The target was a MutT/nudix family protein from Mesobacillus.

Target sequence: MNFDTIIEDPLQANVERTIERVAIRAIIMVNNRILLIQSSRGDFKFPGGGLEENESHEECLIREVREETGYIHCIVNDKVGTVTEKKMDEYINNALFQMTSHYYLCDLATDEKQPYNWLGTKLN

Starting binder sequence: MSKLEKKILRLIRVSRDTAEDTVKELEEKLNAKVSVDVMFLDDGNGPGYVVTVYIDLDEEEEQ

All binding outcomes described here were predictions drawn from modeled target–binder complexes, and neither structures nor outcomes were measured.

Predicted engagement of the target by the p.Thr22Tyr variant waned sharply. Binder Thr22, in a loop, had only grazed target Phe44, and with tyrosine there the complex could not be modeled with confidence. The large ring may not have fitted this position. The starting design remained the running best.

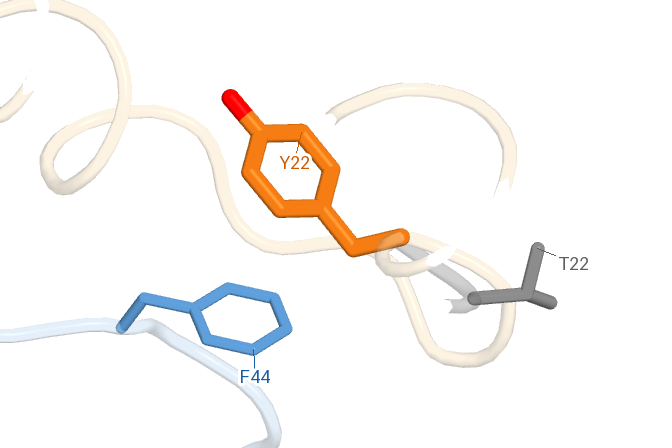
Close-up of p.Thr22Tyr and target Phe44, with the old side chain in gray, the new one in orange and target residues in blue. In every panel, a dashed line is a polar contact in that particular model; some don't hold up in repeat predictions, and the text doesn't count them.

The variant combining p.Glu20Pro, p.Asp21Met and p.Leu41Pro was predicted to bind more strongly than the running best. Binder Pro20 packed against target Gly42, whereas the glutamate had made no stable contact. Binder Met21 turned marginal contacts into packing on target Phe44 and backbone hydrogen bonds to target Gln38 and Gly42. Binder Pro41 gave up the leucine's faint contacts. The pose shifted, and binder Thr18 lost its hydrogen bond to the target backbone. A stiffer loop with a nonpolar side chain against the aromatic ring plausibly helped, although no change was isolated. All three were carried forward.

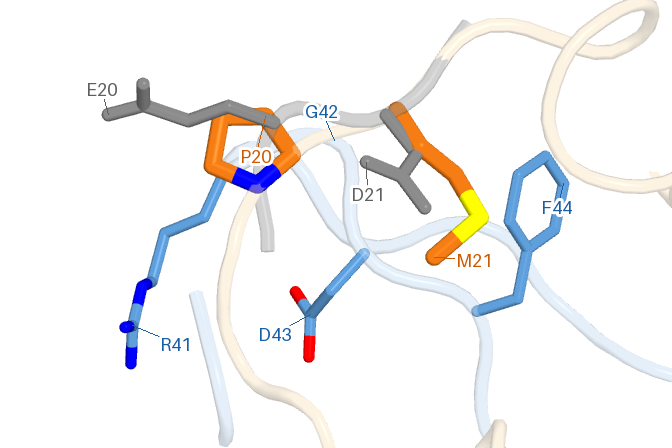
Close-up of p.Asp21Met and p.Glu20Pro with target Arg41, Gly42, Asp43 and Phe44.

For p.Ser15Glu, the models pointed to a gain in affinity. Ser15, in the binder's first helix, had simply packed on target Phe46. Glutamate kept that contact, added packing on target Lys45 and Tyr103, formed a salt bridge with target Arg25, and hydrogen-bonded to target Tyr103 and the Phe46 backbone. Its carboxylate appeared well matched to this cluster of positive charge and hydrogen-bond donors. The change was retained.

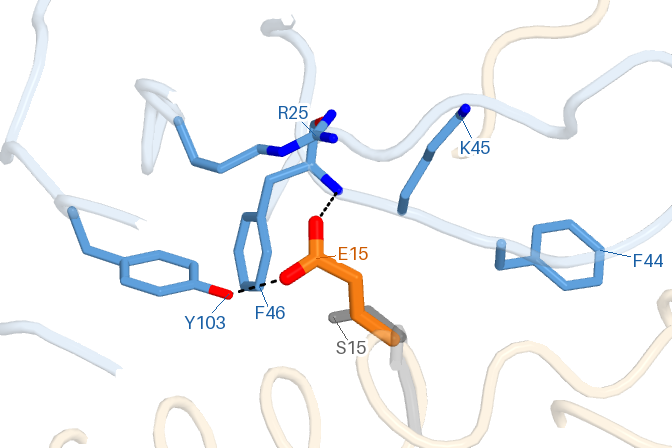
Close-up of p.Ser15Glu with target Arg25, Phe44, Lys45, Phe46 and Tyr103.

With p.Ile8Met and p.Leu11Ile together, computed engagement of the target weakened. In the first helix, binder Met8 packed on target Met1 and Ile27 as isoleucine had, while binder Ile11 added target Leu36 to the existing contacts with Ile34 and Phe46. Elsewhere, binder Arg16 lost its hydrogen bond to target Tyr103, and packing on target Asp43 and Phe44 diminished. The altered shapes may have seated the helix less well, but neither change could be singled out. Both were dropped.

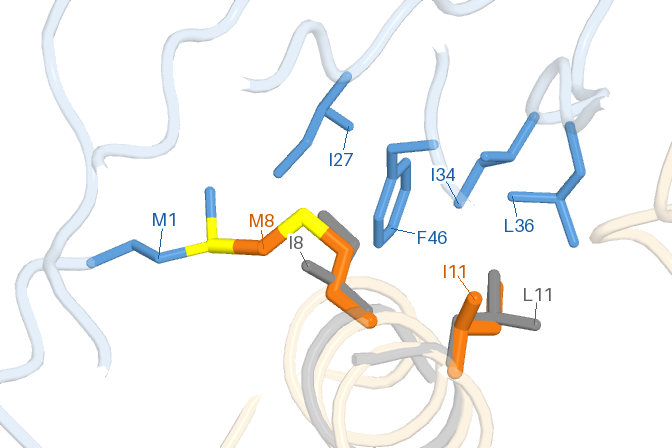
Close-up of p.Ile8Met and p.Leu11Ile with target Met1, Ile27, Ile34, Leu36 and Phe46.

The p.Glu15Asp variant was expected to bind about as strongly as the running best. The shorter acid preserved the salt bridge with target Arg25 and the hydrogen bonds to target Tyr103 and the Phe46 backbone. In this background, the carboxylate seemed to matter more than the length of its linker. The binder kept Glu15.

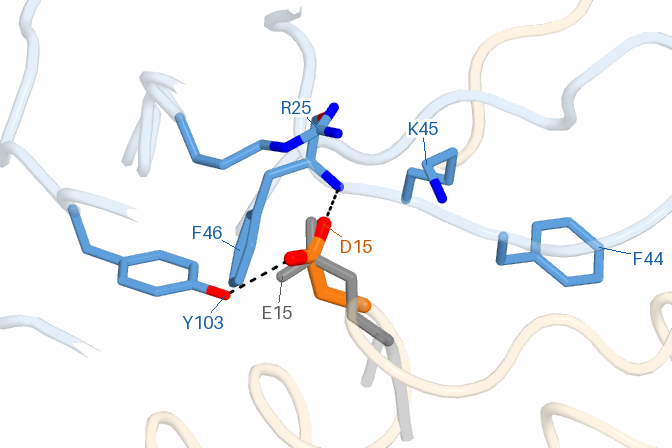
Close-up of p.Glu15Asp with target Arg25, Phe44, Lys45, Phe46 and Tyr103.

The prediction for p.Glu5Ala, p.Val50Ser and p.Ile55Val in combination was no real difference in affinity. Binder Ala5 still packed on target Met1 but could not hydrogen-bond to its backbone. In the binder's second strand, Ser50 exchanged packing on target Tyr116 for a hydrogen bond to the backbone of target Glu68. Binder Val55 preserved the backbone pairing with target Ile34 and the packing on target Leu36. Small gains and losses may have offset each other, and the set was not adopted.

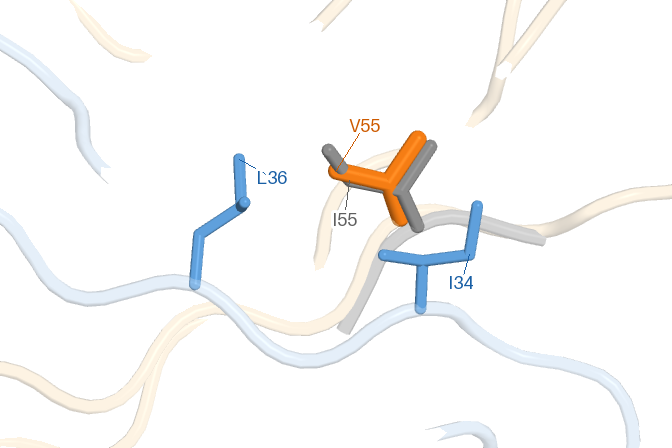
Close-up of p.Ile55Val with target Ile34 and Leu36.

Modeled engagement by the variant carrying p.Glu5Lys, p.Pro47Gly and p.Tyr49Glu persisted essentially unchanged. Binder Lys5 packed on target Met1 without the glutamate's hydrogen bond. In a binder loop, Gly47 lost the proline's packing on target Trp118, and position 49 made no stable contact with either side chain. The lost interactions therefore looked peripheral. The running best stood.

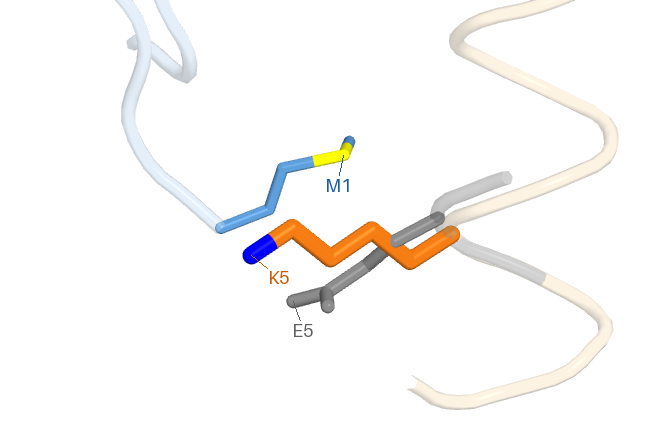
Close-up of p.Glu5Lys with target Met1.

When p.Ala19Gln was assessed, its predicted binding matched that of the running best. Both side chains at this binder loop position merely brushed target Gly42 and Asp43. The longer amide found no hydrogen-bonding partner on the target, which probably explained the lack of effect. Binder Ala19 was kept.

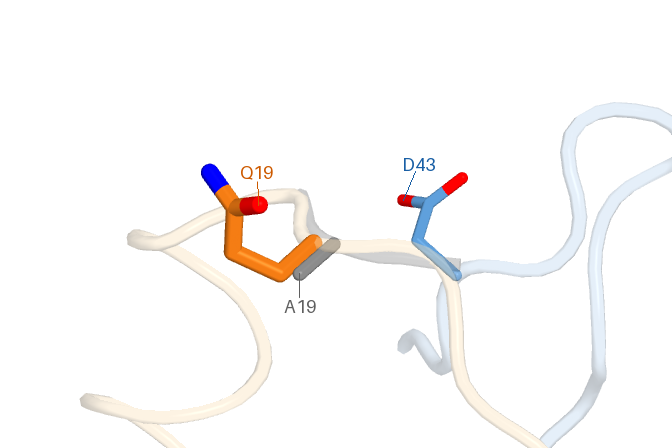
Close-up of p.Ala19Gln with target Asp43.

The pair p.Ile12Leu and p.Thr52Lys made no real difference to computed affinity. In the first helix, binder Leu12 occupied the same aromatic patch as isoleucine, formed by target Phe3, Phe46 and Tyr103. In the second strand, binder Lys52 kept the packing on target Leu35 and Thr69 and added a hydrogen bond to the Thr69 backbone, while binder Arg16 lost its bond to target Tyr103. The patch apparently accepted either aliphatic isomer. Neither change was carried forward.

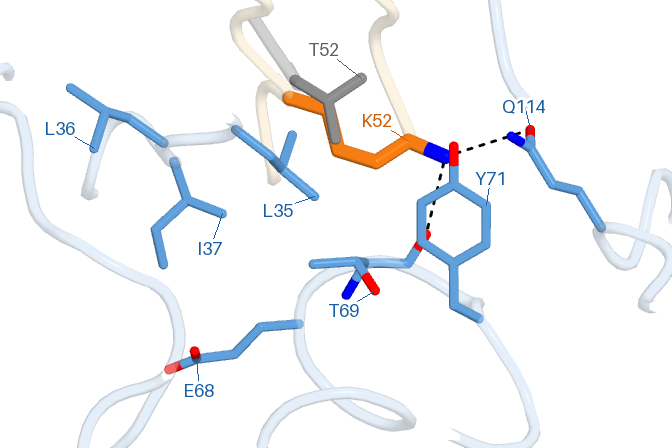
Close-up of p.Thr52Lys with target Leu35, Leu36, Ile37, Glu68, Thr69, Tyr71 and Gln114.

Predicted engagement by the p.Leu26Glu variant fell steeply. Leu26, in the binder's second helix, had packed on target Phe44, and the glutamate version yielded no reliable model of the complex. Placing a charge in this nonpolar contact probably carried a high desolvation cost, and it may also have disturbed the binder's own fold. The leucine stayed.

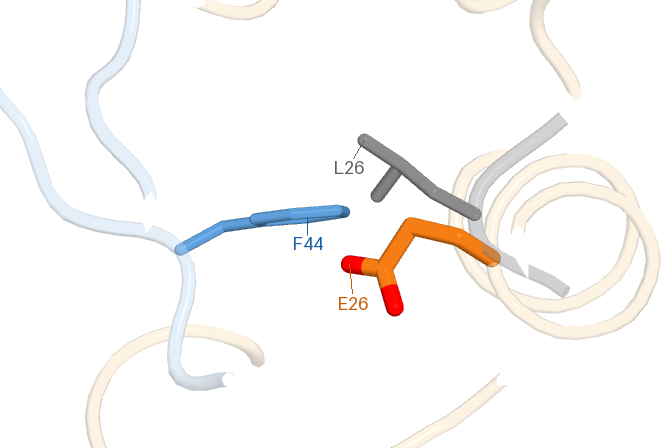
Close-up of p.Leu26Glu with target Phe44.

The variant with p.Leu11Met and p.Ile55Val was modeled as binding more strongly than the running best. Binder Met11 reached target Leu36 in addition to Ile34 and Phe46, binder Val55 kept the isoleucine's contacts, and binder Ile8 gained packing on target Ile34. Reaching Leu36 was unlikely to be the whole explanation, because Ile11 had done so in a variant predicted to be weaker. Flexible methionine may have fitted this hydrophobic surface better, but it was not tested alone, and Val55 had previously appeared only alongside other changes. Both were carried forward.

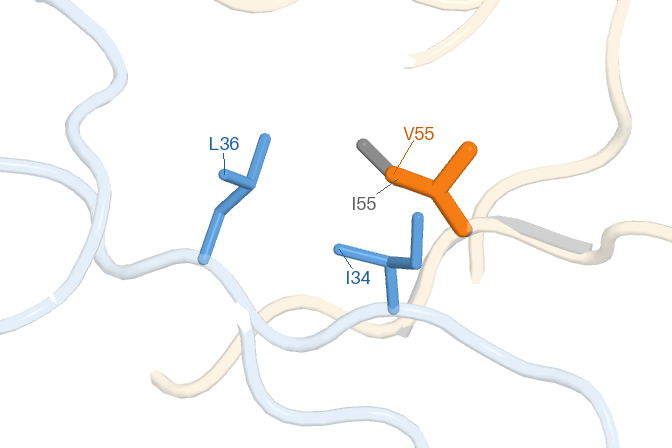
Close-up of p.Ile55Val with target Ile34 and Leu36.

For p.Leu4Ile with p.Val53Ala, the models indicated little change in affinity. Near the start of the first helix, binder Ile4 made only slight contact with target Met29, on which leucine had packed. In the second strand, binder Ala53 lost target Ile37 but kept its packing on target Leu36 and Phe44 and its backbone bond to Leu36. The preserved strand pairing may have made the smaller side chain tolerable. The running best was unchanged.

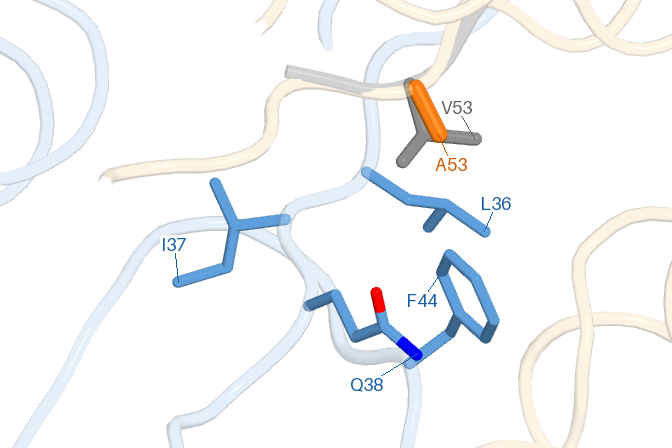
Close-up of p.Val53Ala with target Leu36, Ile37, Gln38 and Phe44.

Computed engagement waned in the variant combining p.Ala19Gly, p.Pro20Ala and p.Asp58Leu. Binder Gly19 only grazed target Asp43, and binder Ala20 kept target Gly42 but lost the proline's packing on target Arg41. In the loop after the second strand, binder Leu58 lost the aspartate's hydrogen bond and packing with target Asn32. The salt bridge from binder Arg16 to target Glu85 also disappeared. Greater flexibility at positions 19 and 20 could have added to these losses, although the contributions could not be separated. The set was discarded.

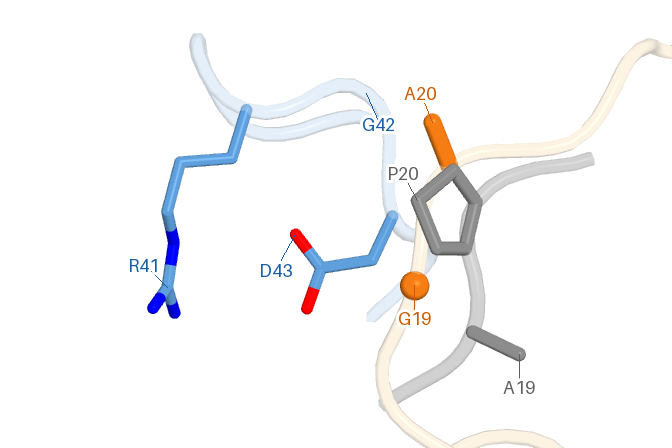
Close-up of p.Pro20Ala and p.Ala19Gly with target Arg41, Gly42 and Asp43.

The variant bearing p.Ile8Val and p.Met39Phe was predicted to bind about as well as the running best. The shorter binder Val8 still touched target Met1 but no longer reached target Ile27 or Ile34. In the first strand, binder Phe39 packed on target Lys113 and Tyr116, as methionine had. Either the lost packing mattered little or the aromatic ring compensated for it. Neither change was kept.

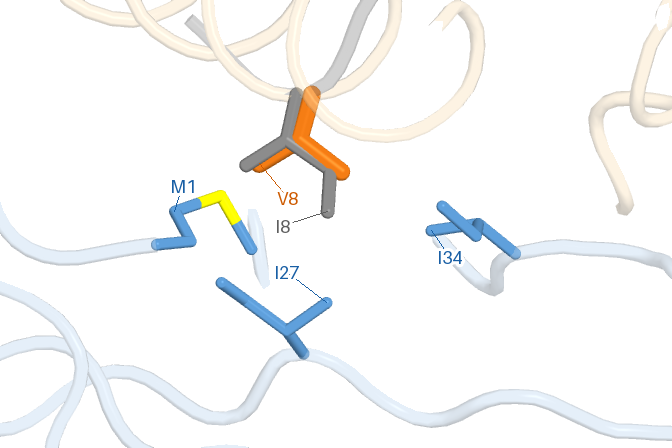
Close-up of p.Ile8Val with target Met1, Ile27 and Ile34.

The computed affinity of p.Leu57Ile showed no real difference. Just beyond the binder's second strand, isoleucine reproduced the leucine's backbone hydrogen bond with target Asn32 and its packing on target Asn32, Arg33 and Ile34. An aliphatic side chain of the same size seemed sufficient, and binder Leu57 remained.

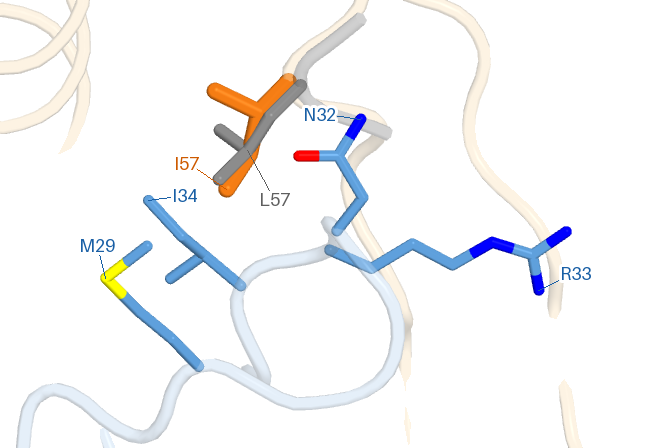
Close-up of p.Leu57Ile with target Met29, Asn32, Arg33 and Ile34.

Engagement of the target by the p.Glu62Leu variant was predicted to intensify. Glu62, in the binder's acidic C-terminal tail, had made no stable contact, whereas leucine packed on target Asn32. Meanwhile, binder Asp58 lost its hydrogen bond to that residue and binder Leu57 lost its packing on target Arg33. An uncharged side chain may have let the tail settle against the target, although this modest exchange of contacts explained the gain only partly. The change was retained.

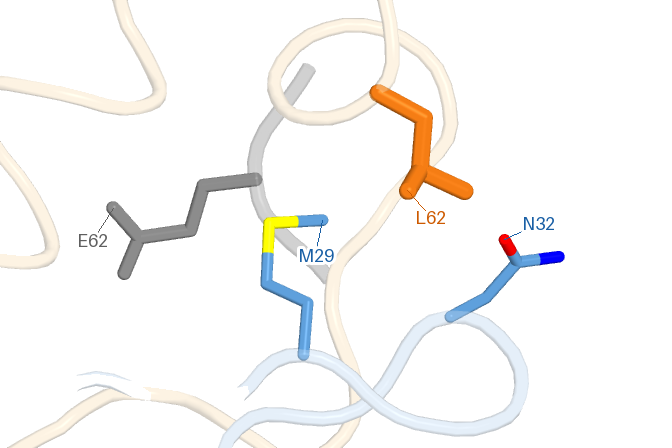
Close-up of p.Glu62Leu with target Met29 and Asn32, with the old binder laid onto the new pose.

The variant pairing p.Glu15Asp with p.Leu57Phe was expected to bind less strongly than the running best. Binder Asp15 kept the hydrogen bonds to target Tyr103 and the Phe46 backbone, but this time lacked the salt bridge with target Arg25. Binder Phe57 retained the leucine's contacts and added target Arg33, while binder Ile8 lost its packing on target Ile34. Aspartate alone had been neutral in an earlier background, so the bulky ring may have shifted the binder enough to put Arg25 beyond the shorter acid's reach. Both changes were dropped.

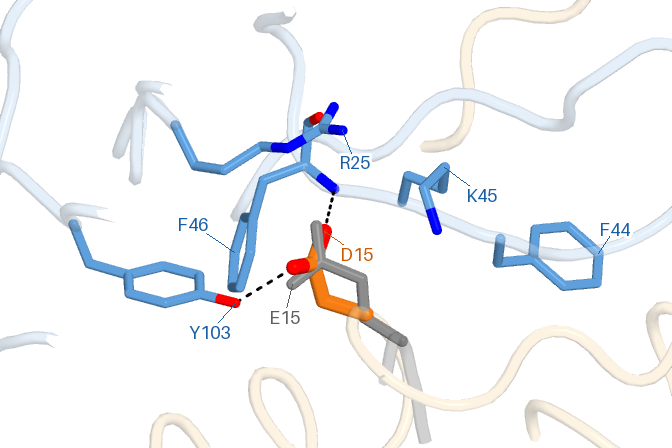
Close-up of p.Glu15Asp with target Arg25, Phe44, Lys45, Phe46 and Tyr103.

The best design overall carried p.Leu11Met, p.Ser15Glu, p.Glu20Pro, p.Asp21Met, p.Leu41Pro, p.Ile55Val and p.Glu62Leu. It was predicted to bind far better than the starting design, and its interface was modeled with confidence.

Final binder sequence: MSKLEKKILRMIRVERDTAPMTVKELEEKLNAKVSVDVMFPDDGNGPGYVVTVYVDLDEEELQ

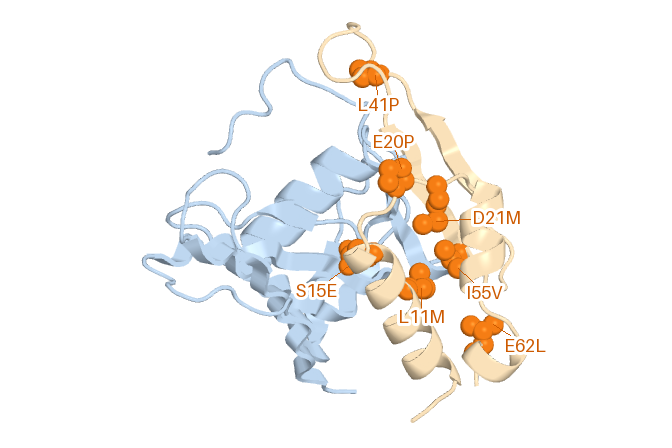
The whole final complex, with the target in pale blue, the binder in pale orange and side chains that differ from the start as orange spheres.

Overall, the predictions favored a binder that paired its second strand and the adjoining loop with the target backbone, through binder positions 51, 53, 55 and 57 opposite target Gln38, Leu36, Ile34 and Asn32. Small to medium aliphatic side chains suited these positions. In the first helix, they favored nonpolar residues at positions 8, 11 and 12 against target Phe3, Ile27, Ile34, Leu36 and Phe46, with methionine at 11 in the best design. Binder position 15 called for an acid facing target Arg25, Tyr103 and the Phe46 backbone, and glutamate held the salt bridge more consistently than aspartate. Target Phe44 was best covered by nonpolar binder residues, Met21 and Leu26, with Pro20 nearby against target Arg41 and Gly42. Leucine at binder position 62 was favored beside target Asn32.

The predictions argued most strongly against tyrosine at binder position 22 and glutamate at position 26. More tentatively, because these changes came in combinations, they disfavored loosening the loop at positions 19 and 20 while removing Asp58, pairing Met8 with Ile11, and pairing Asp15 with Phe57.